How can a small protein cover a surface where greasy side chains lie among charged ones, next to a strand whose backbone offers hydrogen bonds? That is the problem posed by this site, built from helices, strands and loops, on a DUF2948 domain-containing protein from Alphaproteobacteria.

The target sequence: MKSNNVIKKKSNEENDYNFKRLKLKFLEKNDLKIFSSLCQDGIFSINEMIFDHNEKSFIATFSRFCWEFVDKGIKENKYFRVVSGIRVYNVKNIKYENLKNIDSSKFINLLSVDINKNNLILNFSSDITIKLLIGKIKIFLDDLDMPWPTGKKPFHK

The starting minibinder, 70 residues long: HKTVEEIIEELEEKYGGILIQEFNLKLDNPEDDDDYLRIYIYEIPSEGKNVIVLYDPKTEDWFTITVPSN

Predicted starting complex, target first:
């Protein structure tokens, strides 16, 4: 009679996860907890940070660690990163602290985002801090490209 | 694949998670200004961790982020 093994044609594509580029806005204080968590361990460079004086906005591009893929059944600690952008609106003033703790060519990792009154505080590795004096909270996070795999551990934080 | 309801049940029953916050996070969607993710933040006291669940009710996709409680 026949014996067809075409019943199950297995794709070798790694499609166990639904991926959708993040496009988020953060408008209220509670939203900042999510912003901080999503951007945690993002890799930044000072050279990729811009203040737009006309729009009163702080803009940065960075390598975002894709936390959304960590638990999707990928063995061997296969992790992903994606190029993402943030834009913080309503920025009245920017203060950098401890910037001399790094060589100008080094990358820094975002550790957390806090808010104290109207100061949005970006805490980085090497004790570097960026403080944005803001009015109303208005922050956008956009993934700009396709994720790529990385073998690096997510680190210790 | 687990549903969001199943992962929430697991967080509560297996890990002793306590829901500490629940709210909507807006998506930046020009075609739907009310598009959102549903957010659940669970505290897992036995592990010193919080688990954030991000759920898209339109696609039923979800993922979690685990962070230290402080």
């Amino acid at each position: 009679m026949k014996s067809n093994n075409v019943i199950k044609k297995k794709s070798n594509e790694e499609n166990d996860y639904n991926f959708k580029r993040l496009k988020l806005k953060f408008l209220e204080k509670n939203d900042l907890k999510i912003f901080s968590s999503l951007c945690q361990d993002g890799i930044f460079s000072i050279n990729e940070m811009i203040f737009d004086h006309n729009e009163k906005s702080f803009i940065a591009t960075f390598s975002r660690f894709c936390w959304e893929f960590v638990d999707k059944g990928i063995k061997e600690n296969k992790y992903f990163r994606v190029v993402s952008g943030i834009r913080v609106y309503n920025v009245k003033n920017i203060k950098y602290e401890n910037l001399k703790n790094i060589d100008s060519s080094k990358f820094i990792n975002l550790l957390s985002v806090d808010i104290n009154k109207n100061n949005l505080i970006l805490n980085f590795s090497s004790d570097i801090t960026i403080k944005l004096l803001i009015g109303k909270i208005k922050i956008f996070l956009d993934d700009l490209d396709m994720p790529w795999p990385t073998g690096k551990k997510p680190f210790h934080k | 694949h687990k549903t969001v309801e199943e992962i929430i049940e697991e967080l509560e029953e297996k890990y002793g998670g306590i829901l500490i916050q629940e709210f909507n996070l807006k998506l930046d969607n020009p075609e739907d200004d009310d598009d959102y993710l549903r957010i659940y933040i669970y505290e897992i006291p036995s592990e010193g961790k919080n688990v954030i669940v991000l759920y898209d009710p339109k696609t039923e996709d979800w993922f979690t982020i685990t962070v230290p409680s402080n």

All structures here are computed, as is every verdict on whether a mutation strengthens binding, weakens it or leaves it alone; nothing is measured. Each step mutates the parent sequence, meaning the best binder so far.

What happens when the binder takes K26L in its first strand and V67K in its fourth?

Prediction: Binding is expected to be stronger, and both mutations enter the parent sequence. Binder Val67 only grazes target Ser37 and Gln40, whereas the longer lysine hydrogen-bonds to Gln40 and the Ser37 backbone and rests against target Trp67. Binder Leu26 keeps the existing backbone pairing with target Lys25. Elsewhere, binder Thr66 gains a hydrogen bond to target Asp71, while some packing on target Leu24 and Leu38 disappears. This step alone cannot divide the credit.

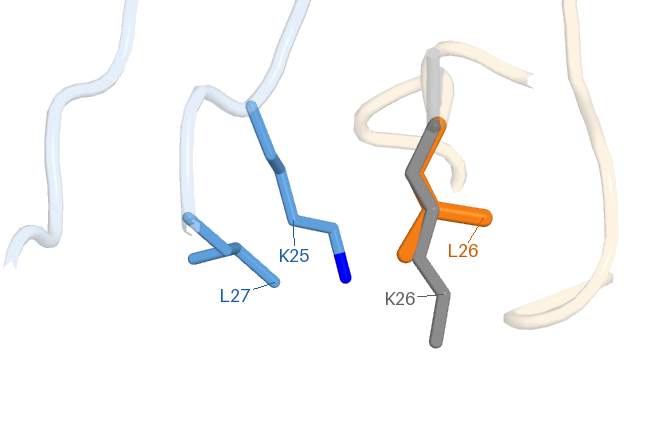
K26L beside target Lys25 and Leu27, with the old side chain gray, the new one orange and target residues blue. These views use one predicted model apiece and draw its polar contacts as dashes; a bond that most other predictions lack is treated as absent in the text.

How does the binder fare with L26A plus D28N in the adjoining loop?

Prediction: Modelled binding weakens, so the parent sequence stays. Both backbone hydrogen bonds, to target Lys25 and Lys23, survive, and binder Asn28 even adds contact with target Leu24. The contacts do not explain the loss, and either mutation could be responsible.

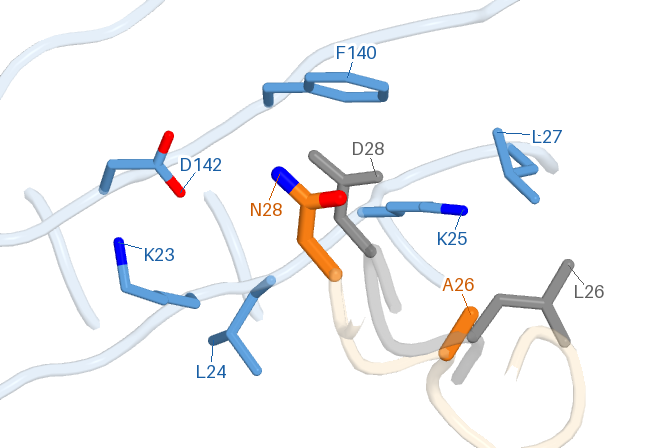
D28N and L26A with target Lys23, Leu24, Lys25, Phe140 and Asp142.

What does I65A do in the fourth strand?

Prediction: It makes predicted binding far weaker and is dropped. Binder Ile65 lies against target Leu38 and Trp67, but with alanine no reliable complex emerges. A lone methyl group probably cannot fill the space beside those hydrophobic helix residues.

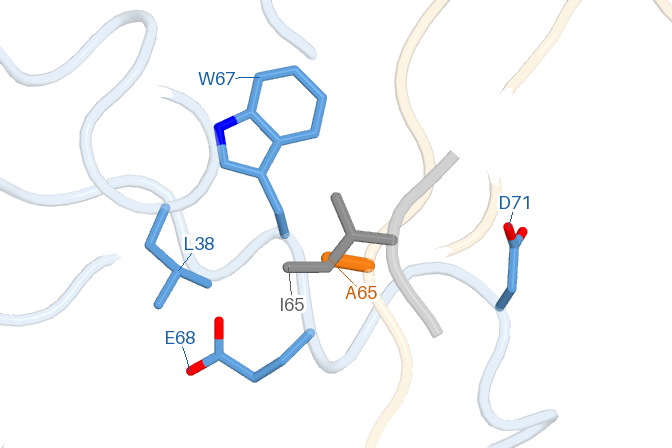
I65A with target Leu38, Trp67, Glu68 and Asp71.

What follows from L37Y in the second strand?

Prediction: Stronger binding is computed, and the parent sequence acquires Tyr37. The leucine hardly reaches target Leu24, while tyrosine settles against it, and binder Leu27 regains contact there too. The larger ring plausibly closes a gap over the target's strand.

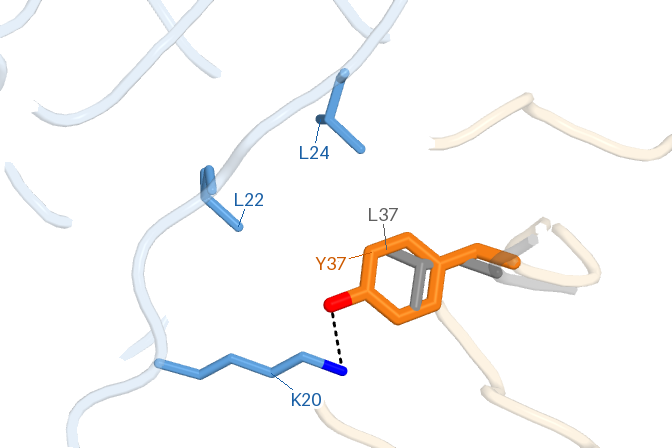
L37Y with target Lys20, Leu22 and Leu24.

How does L25R, in the first strand, affect binding?

Prediction: Predicted binding becomes much weaker, and leucine stays. Binder Leu25 nestles among target Leu24, Phe26, Asp31 and Ile34; the arginine variant has no convincing placement. Despite the nearby aspartate, this largely nonpolar patch seems unsuited to a long, charged side chain.

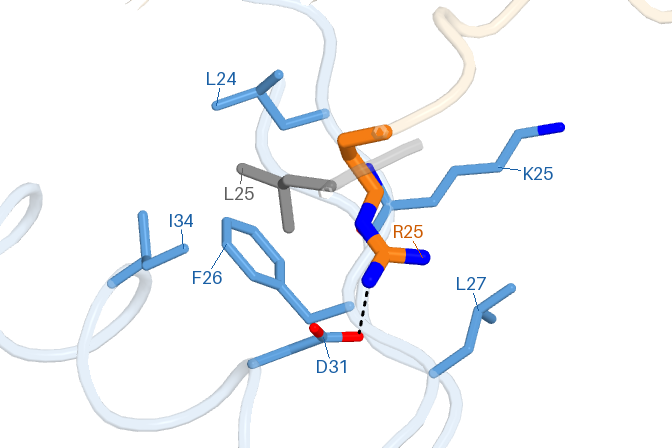
L25R with target Leu24, Phe26, Asp31 and Ile34.

What if L26F is combined with K67V?

Prediction: The pair gives weaker computed binding and is discarded. Binder Phe26 pairs with target Lys25 as leucine does, but Val67 gives up the hydrogen bonds to target Ser37 and Gln40 and the contact with target Trp67. That loss is the likelier cause, though this step does not isolate it.

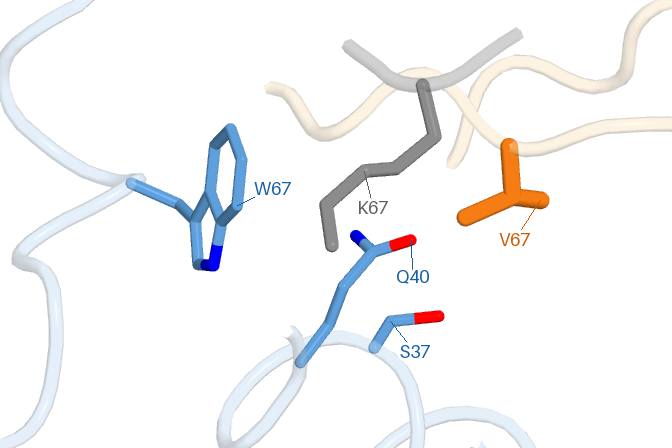
K67V with target Ser37, Gln40 and Trp67.

Where does L25D lead?

Prediction: To far weaker modelled binding, so the parent sequence is unchanged. Leucine's fit against target Leu24, Phe26 and Ile34 gives way to an uncertain arrangement. Burying a carboxylate means stripping away its water, and target Asp31 may also repel it. With either charge disfavored, the position appears to need a nonpolar residue.

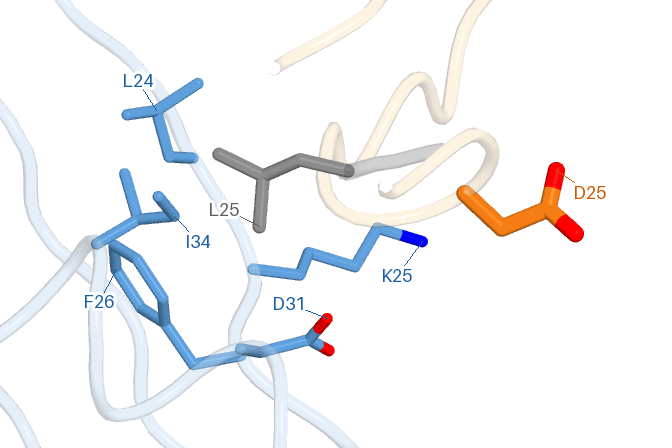
L25D laid onto the earlier design's pose, with target Leu24, Phe26, Asp31 and Ile34.

What comes of I39L in the second strand?

Prediction: Binding is predicted to be much weaker, and isoleucine is retained. Both isomers touch target Ile34. Elsewhere, binder Gln21 loses its hydrogen bond and packing with target Lys33, binder Leu27 leaves target Leu24, and binder Lys67 gains contact with target Ser37. Moving the side chain's branch may shift how the sheet sits, but the contacts do not fully explain so large an effect.

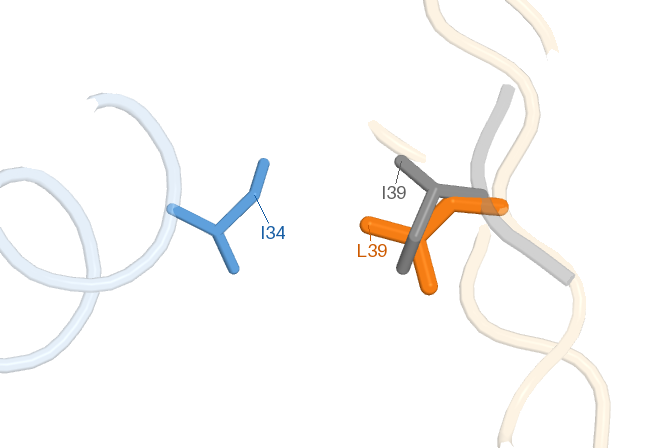
I39L with target Ile34.

How does the binder respond to I65V?

Prediction: Computed binding is about the same, and the parent sequence keeps Ile65. Valine loses target Leu38 but still meets target Trp67 and adds a backbone hydrogen bond to target Asp71. Unlike alanine, it apparently retains enough branched bulk for this site.

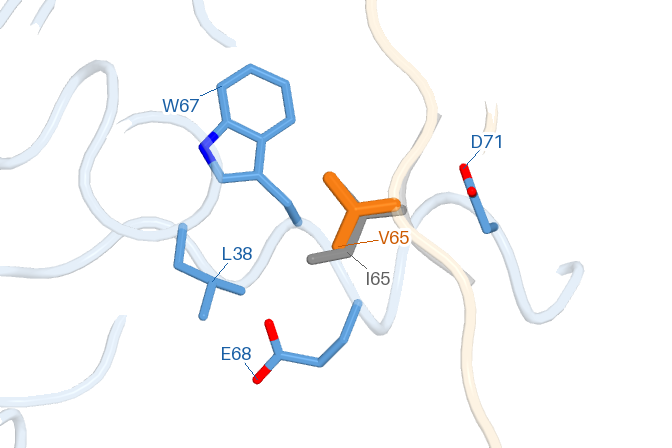
I65V with target Leu38, Trp67, Glu68 and Asp71.

What is the effect of L54F in the third strand?

Prediction: Modelled binding grows stronger, and Phe54 joins the parent sequence. Where leucine only brushes target Ile34, the ring presses against both Ile34 and Leu38. Binder Phe63 also gains target Leu22, and binder Ile65 and Lys67 gain packing with target Ser37. The added bulk probably fills unused space over the helix.

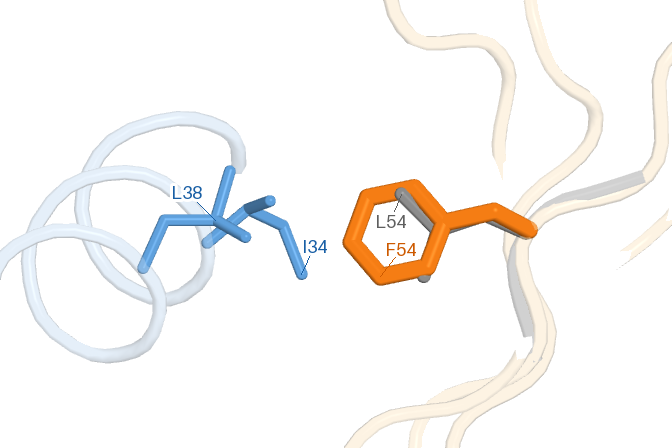
L54F with target Ile34 and Leu38.

What do L25M and the loop mutation L27I do together?

Prediction: They leave predicted binding essentially level and are not adopted. Binder Met25 preserves leucine's contacts with target Leu24, Phe26, Asp31 and Ile34, as a flexible nonpolar chain might. Binder Ile27, like leucine, merely skims the target's strand. Binder Asp28 no longer sits close to the like charge of target Asp142, with no evident net benefit.

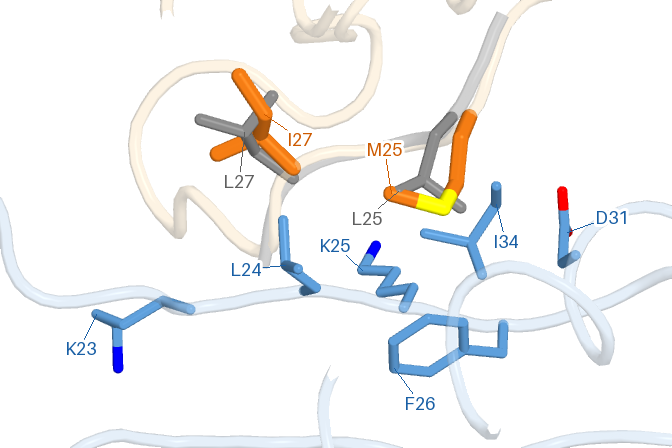
L25M and L27I with target Lys23, Leu24, Lys25, Phe26, Asp31 and Ile34.

What results from F23I in the first strand with F63D in the fourth?

Prediction: Far weaker binding is expected, and neither is kept. Binder Ile23 still touches target Asn30 and Ile34. Binder Asp63 trades the ring's packing against target Leu22 and Glu68 for a salt bridge with target Lys72, and binder Ile65 loses target Ser37. The salt bridge may be poor compensation for lost aromatic surface, but the two mutations cannot be judged separately.

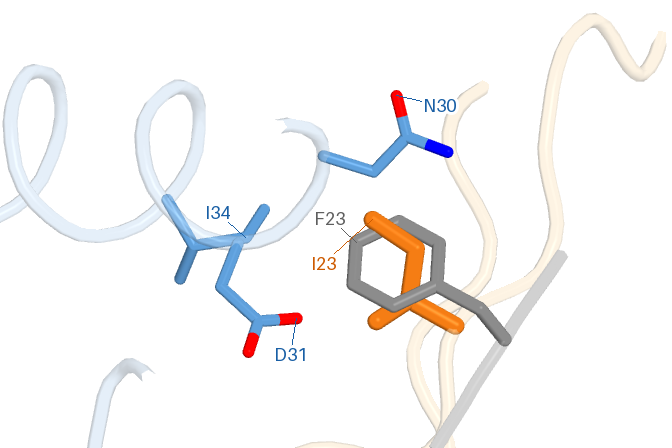
F23I with target Asn30, Asp31 and Ile34.

What does K67V do by itself?

Prediction: It weakens computed binding, so lysine remains. Valine touches target Ser37 but loses target Trp67, and its side chain cannot hydrogen-bond to target Gln40 or the Ser37 backbone. This step isolates the contribution of binder Lys67, which likely comes from its reach and its polar tip.

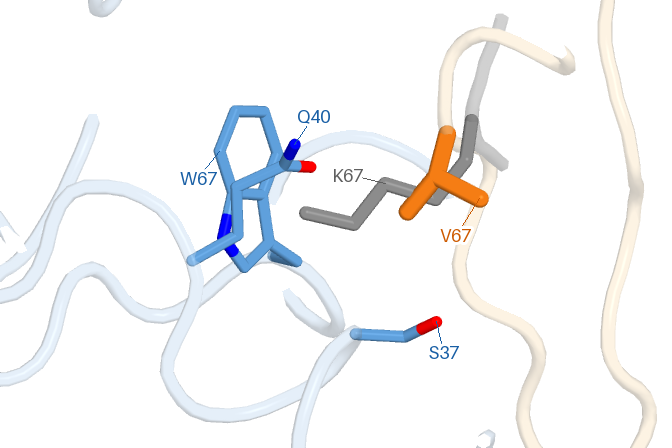
K67V beside target Ser37, Gln40 and Trp67.

How does L26H compare with the parent sequence?

Prediction: Modelled binding hardly changes, and leucine is carried on. Histidine makes the same backbone hydrogen bond and packing with target Lys25. Since every residue tried here keeps that pairing, the backbone probably matters more than the side chain.

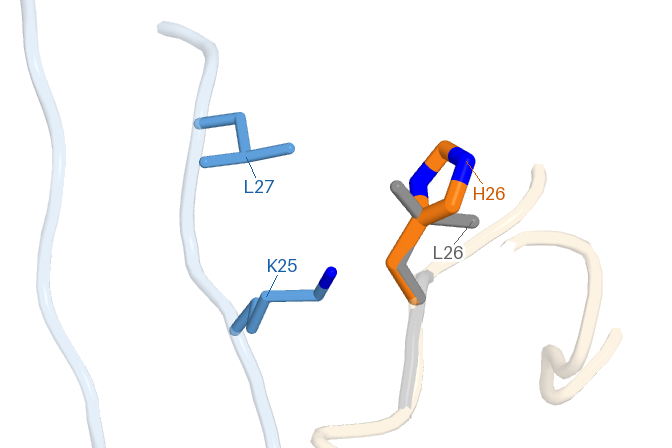
L26H with target Lys25 and Leu27.

What if L25F accompanies the loop mutation T59E?

Prediction: Predicted binding is far weaker, and both are set aside. No dependable bound structure is found. Binder Thr59 has no lasting contact with the target, so suspicion falls on Phe25, whose rigid ring may not fit among target Leu24, Phe26 and Ile34 as leucine does. An effect of the new glutamate cannot be excluded.

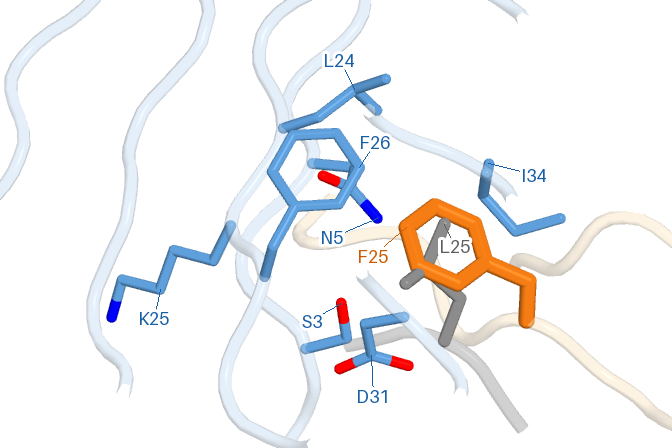
L25F with target Leu24, Phe26, Asp31 and Ile34.

How do L25K and F63L fare as a pair?

Prediction: Much weaker computed binding leaves the parent sequence in place. The variant cannot be placed with confidence, whereas binder Leu25 occupies its nonpolar patch and Phe63 meets target Leu22 and Glu68. The result resembles those for other charges at binder position 25, although F63L may contribute.

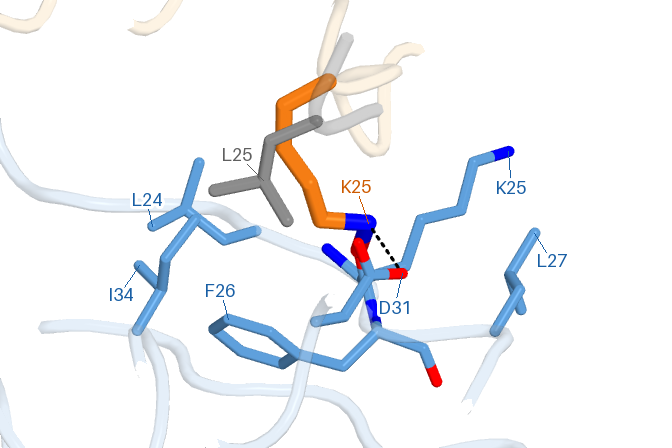
L25K with target Leu24, Phe26, Asp31 and Ile34.

What does L27F bring to the loop after the first strand?

Prediction: Expected binding stays much as it is, and the mutation is not taken up. The ring reaches target Leu24, which leucine only grazes, and binder Asp28 is no longer near target Asp142. However, binder Phe63 loses target Leu22 and binder Ile65 loses target Ser37, so gains and losses may cancel.

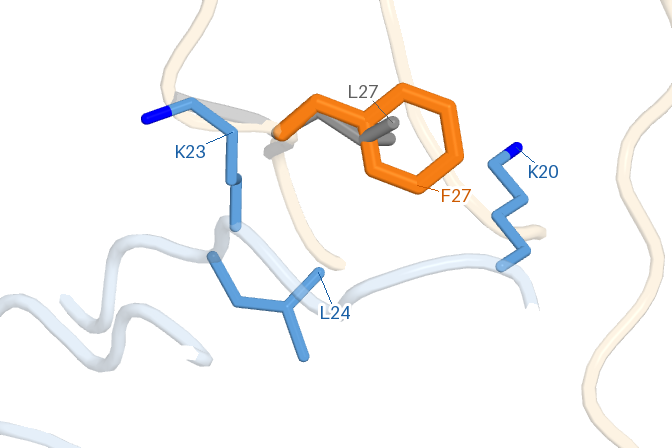
L27F with target Lys20, Lys23 and Leu24.

What happens with I65L and, at the binder's C-terminus, N70L?

Prediction: Binding is modelled as weaker, and the parent sequence stands. Binder Leu65 meets target Ser37, Leu38, Trp67 and Glu68 just as isoleucine does, while Leu70 loses the backbone hydrogen bond between binder Asn70 and target Lys157. Either that loss or the altered branching at position 65 could account for it.

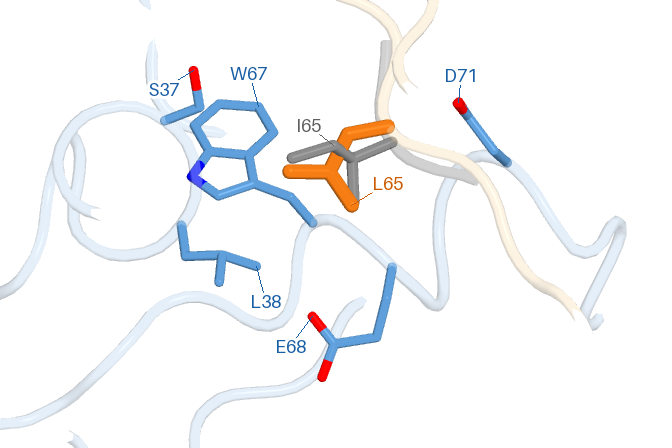
I65L with target Ser37, Leu38, Trp67, Glu68 and Asp71.

The best design overall carries K26L, L37Y, L54F and V67K, and its predicted binding is far stronger than the starting binder's, with a confidently modelled interface.

Its sequence: HKTVEEIIEELEEKYGGILIQEFNLLLDNPEDDDDYYRIYIYEIPSEGKNVIVFYDPKTEDWFTITKPSN

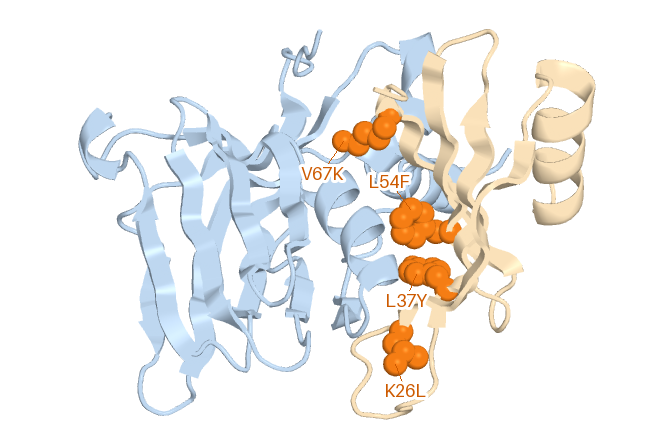
The final complex, with the target pale blue, the binder pale orange and side chains that differ from the start as orange spheres.

For this target, the predictions favor a binder sheet that pairs backbone to backbone with target Lys25 and Lys23, through binder positions 26 and 28, and covers the neighboring hydrophobic surface. On the binder, they favor leucine at 25, with methionine apparently tolerated; isoleucine at 39; and isoleucine or valine at 65. Aromatic rings suit binder position 37, over target Leu24, and position 54, over target Ile34 and Leu38. Lysine at binder position 67 supplies hydrogen bonds to target Ser37 and Gln40, alongside those from binder Thr64 and Thr66 to target Asp71.

The predictions disfavor charge at binder position 25, leucine at 39, alanine at 65 and valine at 67. Paired mutations also suggest, less firmly, avoiding a ring at 25 and keeping the binder's rings at 23 and 63.